Side-chain replacements in an antibody Fv against a Brevundimonas RelE/ParE family toxin

The target was a type II toxin-antitoxin system RelE/ParE family toxin from Brevundimonas.

Target sequence: MRQVRWSKEARDAQRDWLDHLEGIDPRLTDRALAENEALSLRAGAGPFRFRPSRWRGLREASLVRWRKIIVFQVLGDEVLIISFYDARQDLTGVQPVPESN

Starting Fv: VH: EVQLVQSGAEVKKPGASVKVSCKASGYSFTASSMHWVRQAPGQGLEWIGGIDPKNGETKYRRKFQGRVTMTADTSTSTVYMELSSLRSEDTAVYYCTRERQNFGSFRFNYWGQGTLVTVSS VL: DVQVTQSPSSLSASVGDRVTITCRSSQSVTSYYNEYSLSWYLHKPGKAPQLLIYGAEKRKSGVPDRFSGSGSGTDFTLTISSLQPEDFATYYCLQLSGLVGTFGQGTKVEIK

Modelled complex:
């Protein structure tokens, strides 16, 4: 099982989203955190079971209930989540920045 | 809306015990740890201990070890703090507070209304 | 055990002043994700404490932008850029990690 790590950019995007949910209903935040943790564990356990992203060399997974997408790379014995997006977001011109070994 | 509703004020004699309750609503009870914090008159905030309601794990400040017990009842979404062998310096307002976290940024974002415990001879 | 020391223990200030409060932890407060587990609270008599800053620098929703947090490692700062009448209170930092919390001693901000 690979350790899962989040880039600062991805953590900040998720944090902003969770703060928004907290303002609506803290029970939504509770559920979102639990589902995010479960998805992260699945990515660490079997990263190659997830689909390739539109960006070369990266994979993606959906938090379908929330219309959110995580984009990640396999980096040695880690899975690095580098981007966190709304599935309806216009990604024209967006390029996630992978980390180097 | 998150609510933490504590039991009412208590007056106790030295040597007695007190059990304060904190009923939680508006969130998934087992999704967050609960903590107890007190403030004695003229003193700062003092952390007493915390409990993870999912598995019952507790941690207590060393000065309270042996005198405090925290329990959680998931069927009623209620946390209890029992403090025994009460002394006059245990007179304080006792707060329950919910821990929130994401990526290890722990904080106390919701607080109960406070429970005054008075210990007098 | 973690020790957390605030300074100053009290200060006198006027409305409009810039106020700086420091918090020093005996151990680094970095979490698993390089997030800090250091938060700041405002406390007035008769009311429950109010969260101002978490993750050392993140302002809670609804907290005025005159409040800011900074720092890393063991040294952290709360700054009030222009003190307002409602800001006269006692301020606490908290390190919270692994079910264990440690408050600083508090800093009382009084009107001059």
């Amino acid at each position: 099982m690979r350790q899962v790590r989040w880039s600062k950019e991805a953590r900040d995007a998720q944090r902003d989203w969770l703060d928004h949910l907290e303002g609506i209903d803290p029970r939504l935040t509770d559920r979102a955190l639990a589902e995010n943790e479960a998805l992260s564990l699945r990515a660490g356990a079997g990263p190659f079971r997830f689909r390739p992203s539109r960006w070369r060399g990266l994979r993606e997974a959906s938090l379908v209930r929330w219309r959110k997408i995580i984009v990640f790379q396999v980096l040695g014995d880690e899975v690095l989540i580098i981007s966190f997006y709304d599935a309806r977001q216009d990604l024209t011109g967006v390029q996630p920045v992978p980390e180097s070994n | 809306e998150v609510q933490l509703v504590q039991s009412g004020a208590e007056v106790k004699k030295p040597g007695a015990s007190v059990k304060v309750s904190c009923k939680a609503s508006g969130y998934s009870f087992t999704a967050s740890s609960m903590h107890w914090v007190r403030q004695a008159p003229g003193q700062g905030l003092e952390w007493i201990g915390g409990i993870d309601p999912k598995n019952g794990e507790t941690k207590y400040r060393r000065k309270f070890q042996g005198r405090v017990t925290m329990t959680a009842d998931t069927s009623t979404s209620t946390v209890y703090m029992e403090l025994s062998s009460l002394r006059s310096e245990d007179t304080a307002v006792y707060y329950c507070t919910r821990e929130r976290q994401n990526f290890g940024s722990f904080r106390f974002n919701y607080w109960g209304q406070g429970t005054l415990v008075t210990v007098s001879s | 055990d973690v020790q957390v020391t605030q300074s100053p223990s009290s200060l006198s200030a006027s409305v409009g002043d810039r106020v700086t409060i420091t918090c020093r932890s005996s151990q680094s407060v970095t979490s698993y994700y390089n997030e800090y587990s250091l938060s700041w609270y405002l406390h007035k008599p008769g009311k429950a404490p109010q969260l101002l800053i978490y993750g050392a620098e993140k302002r809670k929703s609804g907290v005025p932008d005159r409040f800011s947090g900074s720092g890393s490692g063991t040294d952290f700062t709360l700054t009030i850029s222009s003190l307002q009448p409602e800001d006269f209170a006692t301020y606490y930092c908290l390190q919270l990690s692994g079910l264990v919390g440690t408050f600083g001693q508090g800093t009382k901000v009084e009107i001059k």

All structures and binding effects described here were computed, and none was measured.

1. The first variant combined E35->W in CDR-L1 with Y54->H in the framework of the binder's light chain (LC; the heavy chain is HC, and each is numbered sequentially). The starting design could not be placed reliably on the target, so the old residues had no assignable contacts. Computed binding went down. The variant's placement was also uncertain, leaving no structural explanation, and neither replacement was kept.

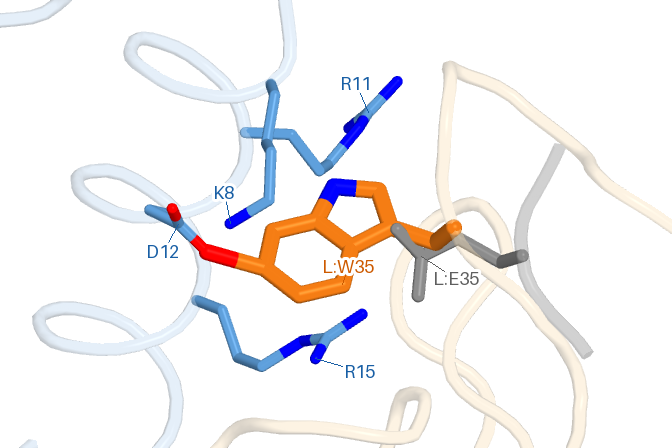
LC E35->W, with the old side chain in gray, the new one in orange, and target K8, R11, D12 and R15 in blue. Each close-up shows one of several predicted models, with close polar atoms joined by dashes; the description keeps to bonds found in a majority of the models.

2. LC K58->H, in CDR-L2, was also made in the starting design, where the lysine's contacts were unknown. Computed binding went up sharply, and this became the best design so far. The complex could now be modelled with confidence, with LC H58 lying against target R15 and hydrogen bonding to it. A lysine there would probably be repelled by the arginine, whereas a mostly neutral histidine can sit close to it.

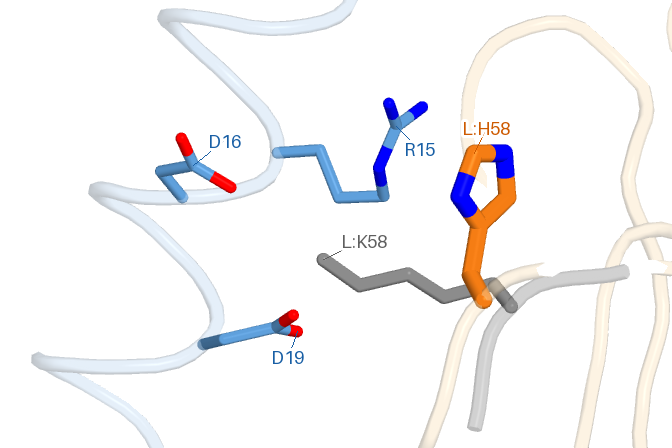
LC K58->H with target R15, D16 and D19.

3. HC S28->N changed a CDR-H1 serine that rested against target D30 and made a backbone hydrogen bond to it. The replacement was computed to be unfavorable and was dropped. Asparagine made the same contacts, so they did not explain the loss.

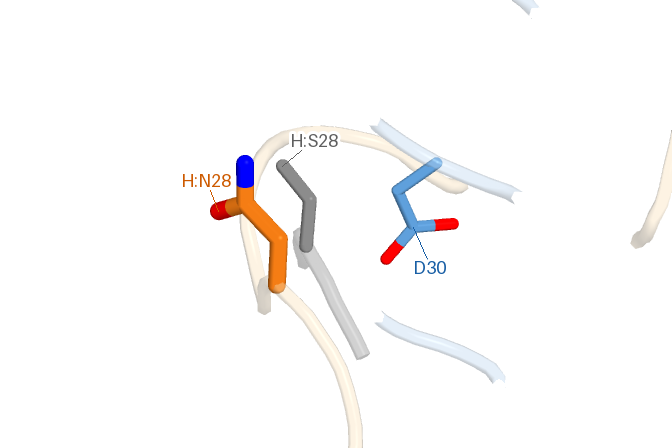
HC S28->N beside target D30.

4. HC F103->G removed a CDR-H3 ring that was nestled against target W6, R11 and Q14. The variant was predicted to bind more weakly, and phenylalanine stayed. Glycine only grazed R11. Elsewhere, HC N102 reached target L18 and HC R107 formed a salt bridge with target D19, while packing was lost between HC Y110 and target E22 and between LC Y33 and target R5. The missing aromatic surface, perhaps along with a floppier loop, likely outweighed the gains.

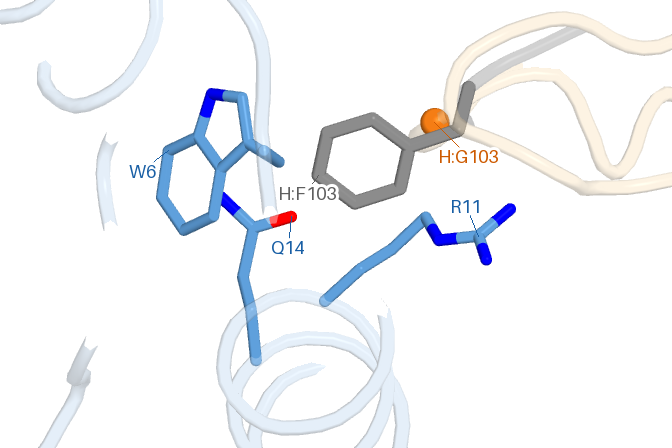
HC F103->G with target W6, R11 and Q14.

5. LC E35->D shortened a glutamate that lay along target R11 and formed a salt bridge with it, close to the like charge of target D12. Computed binding went down, so glutamate was retained. Aspartate formed salt bridges with both target R11 and R15 but no longer packed against R11. The longer side chain's fit may have mattered more than an extra charge pair.

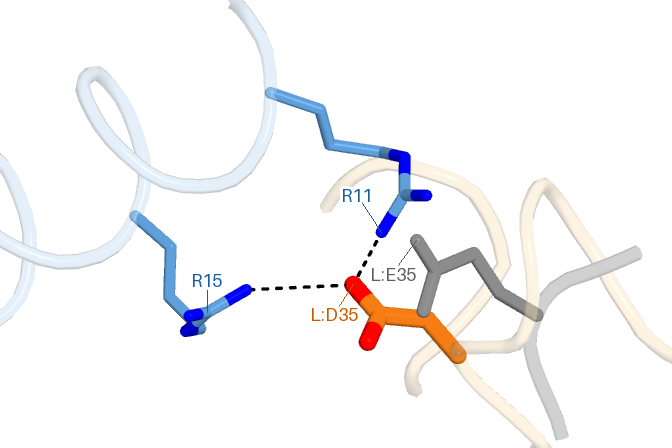
LC E35->D with target R11 and R15.

6. HC R100->K was paired with LC Y33->E. The CDR-H3 arginine had formed salt bridges with target E22 and D30 and leaned on T29 and L33. The CDR-L1 tyrosine had covered target R5, W6 and R11, with a backbone hydrogen bond to R11. The pair was computed to be favorable, and both were carried forward. Lysine kept only the E22 salt bridge, and glutamate only the backbone bond. However, HC N102 gained a hydrogen bond to target Q14, and LC Y32 settled against target W6 and bonded to its backbone. Links from HC R98 to target E22 and from LC Y54 to target D19 were lost. With so many losses, the contacts did not readily explain the gain, and neither replacement could be credited alone.

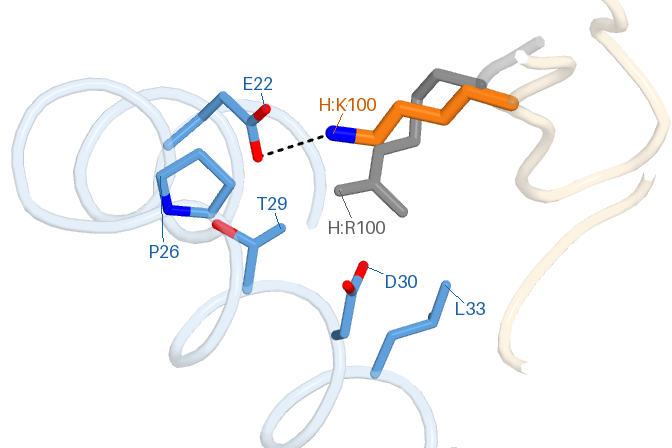
HC R100->K with target E22, P26, T29, D30 and L33.

7. This variant combined HC S28->T, LC E33->Y and LC N34->G. The serine had packing and a backbone hydrogen bond with target D30, the glutamate had a backbone bond to target R11, and the asparagine only brushed target K8. Computed binding went up, and all three entered the best design so far. Threonine kept the serine's contacts and added another hydrogen bond to D30. The restored tyrosine kept the backbone bond and packed against target W6, while glycine made no lasting contact. HC Q101 gained a hydrogen bond to target E37, and LC Y32 left target R5 and W6 to bond with the backbone of V4. The added D30 bond and the aromatic packing were plausible contributors, though their effects could not be separated.

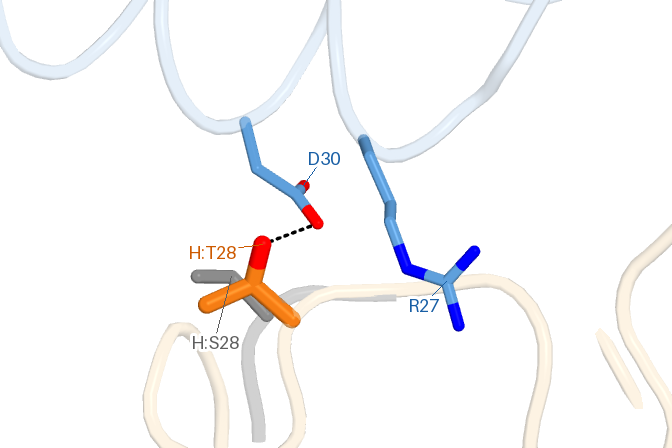
HC S28->T with target R27 and D30.

8. HC Q101->N and LC Y33->S shortened two side chains at once. The glutamine had hydrogen bonded to target E37, and the tyrosine had engaged target W6 and R11. The variant was predicted to bind much more weakly and was discarded. Asparagine made only glancing contact with target L33, as did serine with R11. The bond from HC N102 to target Q14 and the packing of LC E35 against R11 also disappeared, although HC K100 gained a salt bridge with target D30. Lost reach in two loops may have loosened the neighboring contacts too.

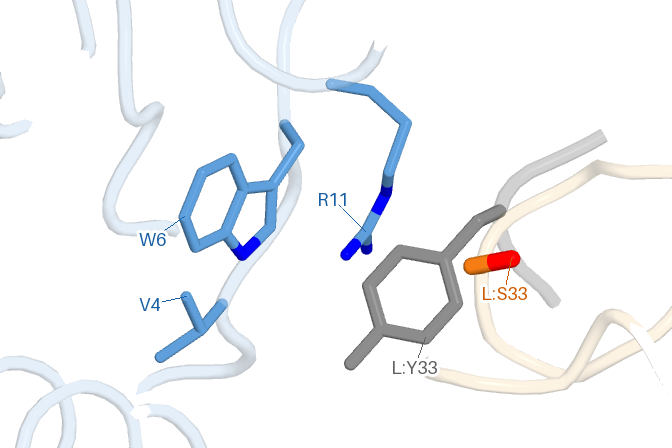
LC Y33->S with target V4, W6 and R11.

9. LC Y32->I came with LC H58->N. The tyrosine had hydrogen bonded to the backbone of target V4, and the histidine had both packed against and bonded to target R15. Computed binding was essentially unchanged, and the best design so far stood. Isoleucine just reached target Q3, asparagine lay against R15 without the hydrogen bond, and LC E57 gained a salt bridge with target K8. Either the lost bonds were worth little or the new charge pair compensated for them.

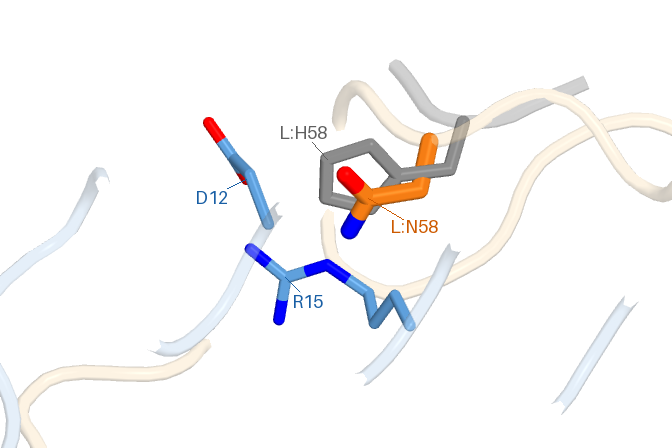
LC H58->N with target D12 and R15.

10. HC Y27->H altered a CDR-H1 tyrosine that only skimmed target P26, R27 and D30. It was computed to be unfavorable and was not kept. Histidine still skimmed R27 and D30. Such a small contact change explained little, though the tyrosine may have helped support the shape of its own loop.

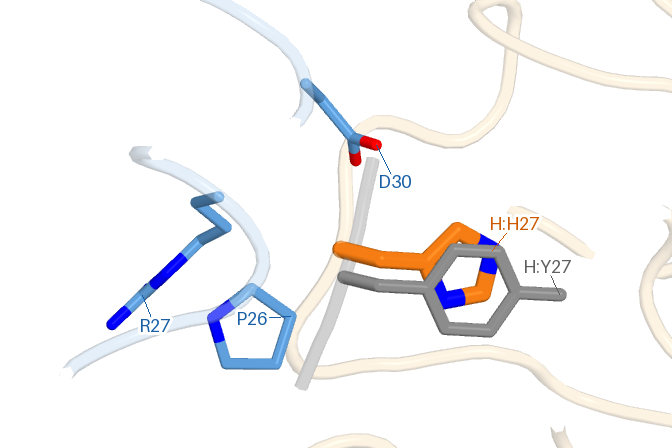
HC Y27->H with target P26, R27 and D30.

11. HC N102->Q lengthened the residue bonded to target Q14, while LC E35->D shortened the one packed against and charge-paired with target R11. Computed binding went down steeply, and both were dropped. Glutamine lay against target L18 instead of bonding to Q14, and aspartate again traded R11 packing for an added salt bridge with target R15. LC Y33 gained packing against target R5 and R11, but HC Q101, LC Y32 and LC H58 all lost their hydrogen bonds to the target. Both positions seemed sensitive to length, since the functional groups had not changed.

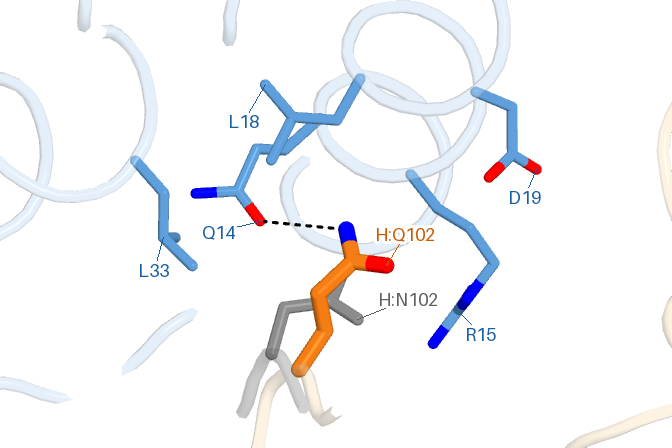
HC N102->Q with target Q14, R15, L18, D19 and L33.

12. HC N102->V replaced the same partner of target Q14, this time on its own. The variant was predicted to bind more weakly, so asparagine remained. Valine found hydrophobic contacts with target L18 and L33, and LC Y33 gained packing against target R5 and R11. The Q14 bond was gone, however, as was the one from HC Q101 to target E37. This suggested that the polar contacts of CDR-H3 were worth more than the extra nonpolar packing.

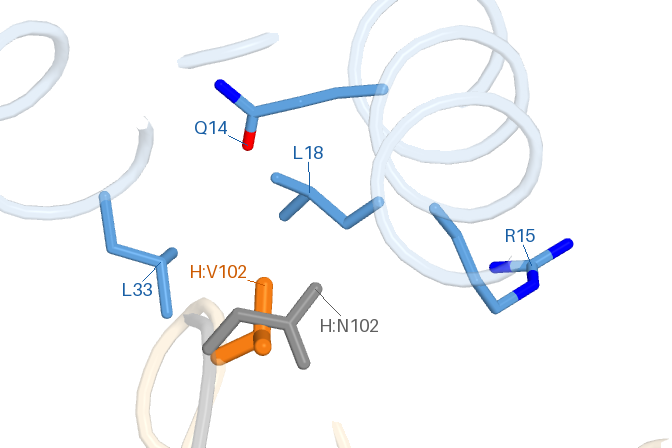
HC N102->V with target Q14, R15, L18 and L33.

13. LC H58->F put a nonpolar ring in place of the histidine that lay against and bonded to target R15. Computed binding went down, and histidine was retained. Phenylalanine kept the packing but had no side-chain group to make the hydrogen bond. LC Y32 and Y33 gained packing around target R5 and R11, while Y32 lost its bond to target V4. Since asparagine had been tolerated without the R15 bond, albeit in a double replacement, greater bulk or lower polarity may have been the problem.

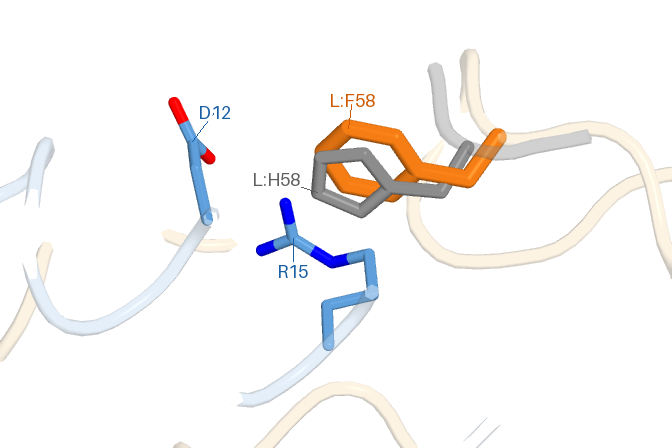
LC H58->F with target D12 and R15.

14. HC T28->Y, HC Q101->Y and LC Y54->Q were made together. The threonine had packed against and bonded to target D30, the glutamine had bonded to target E37, and the framework tyrosine had rested on target R15 while bonding to D19. The set was computed to be strongly unfavorable and was discarded. HC Y28 packed against target R27 and D30 but kept only the backbone hydrogen bond. HC Y101 scarcely reached target L33, and LC Q54 had only faint contact with R15 and D19. HC N102 also lost its bond to target Q14, while LC E57 gained a salt bridge with target K8. The combined loss of hydrogen bonds was a likely cause, with no single replacement identifiable as responsible.

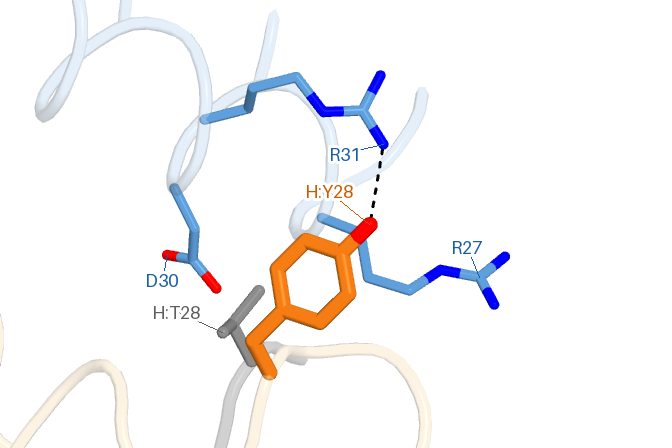
HC T28->Y with target R27, D30 and R31.

15. LC H58->I exchanged the histidine that packed against and bonded to target R15 for a branched aliphatic residue. This variant was predicted to bind more weakly and was not kept. Isoleucine retained only the packing. LC Y32 and Y33 again gained contact around target R5 and R11, but HC Q101 and LC Y32 lost their hydrogen bonds, and HC Y110 no longer packed against target E22. As with phenylalanine, a nonpolar side chain appeared to suit the arginine less well than a neutral polar one.

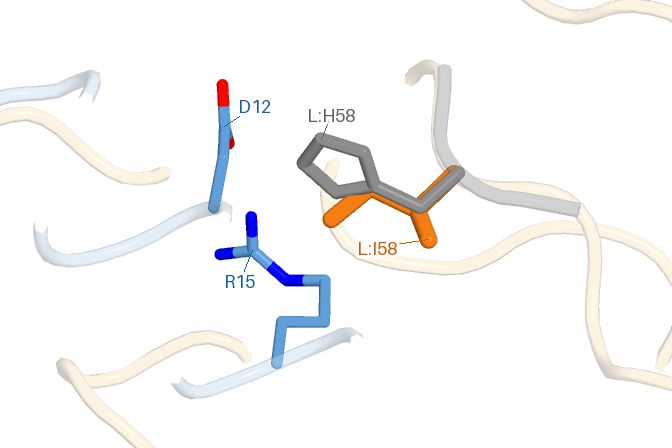
LC H58->I with target D12 and R15.

The best design overall was variant 7, which was predicted to bind far more tightly than the start and had a confidently modelled interface. It carried HC S28->T, HC R100->K, LC N34->G and LC K58->H, with LC position 33 back at its original tyrosine.

Final Fv: VH: EVQLVQSGAEVKKPGASVKVSCKASGYTFTASSMHWVRQAPGQGLEWIGGIDPKNGETKYRRKFQGRVTMTADTSTSTVYMELSSLRSEDTAVYYCTREKQNFGSFRFNYWGQGTLVTVSS VL: DVQVTQSPSSLSASVGDRVTITCRSSQSVTSYYGEYSLSWYLHKPGKAPQLLIYGAEHRKSGVPDRFSGSGSGTDFTLTISSLQPEDFATYYCLQLSGLVGTFGQGTKVEIK

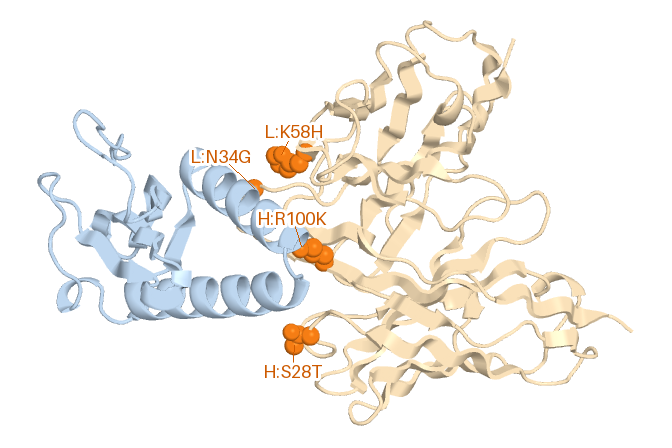
The whole final complex, with the target in pale blue, the binder in pale orange, and side chains that differ from the start as orange spheres.

On the target's basic patch, the predictions favored a neutral polar residue at LC 58 beside target R15. Histidine there gave the only large computed gain from a single replacement, and asparagine appeared tolerable. They also favored glutamate at LC 35 along target R11, and aromatic rings at HC 103 and, less certainly, LC 33 against target W6. LC Y54 spanned target R15 and D19, although it was never changed alone.

Toward the target's acidic residues, the favored design used positive charges and hydrogen bonds: HC T28 and R98 met target D30, HC K100 and Y110 met target E22, and HC Q101 reached target E37. A short amide at HC 102 suited target Q14.

The predictions argued against lysine or nonpolar residues at LC 58, aspartate at LC 35, histidine at HC 27, asparagine at HC 28, valine at HC 102 and glycine at HC 103. Variants that changed the amide length at HC 101 or 102, each alongside another replacement, also fared poorly. An extra salt bridge or hydrophobic contact generally did not raise computed binding when it came at the cost of an existing close fit.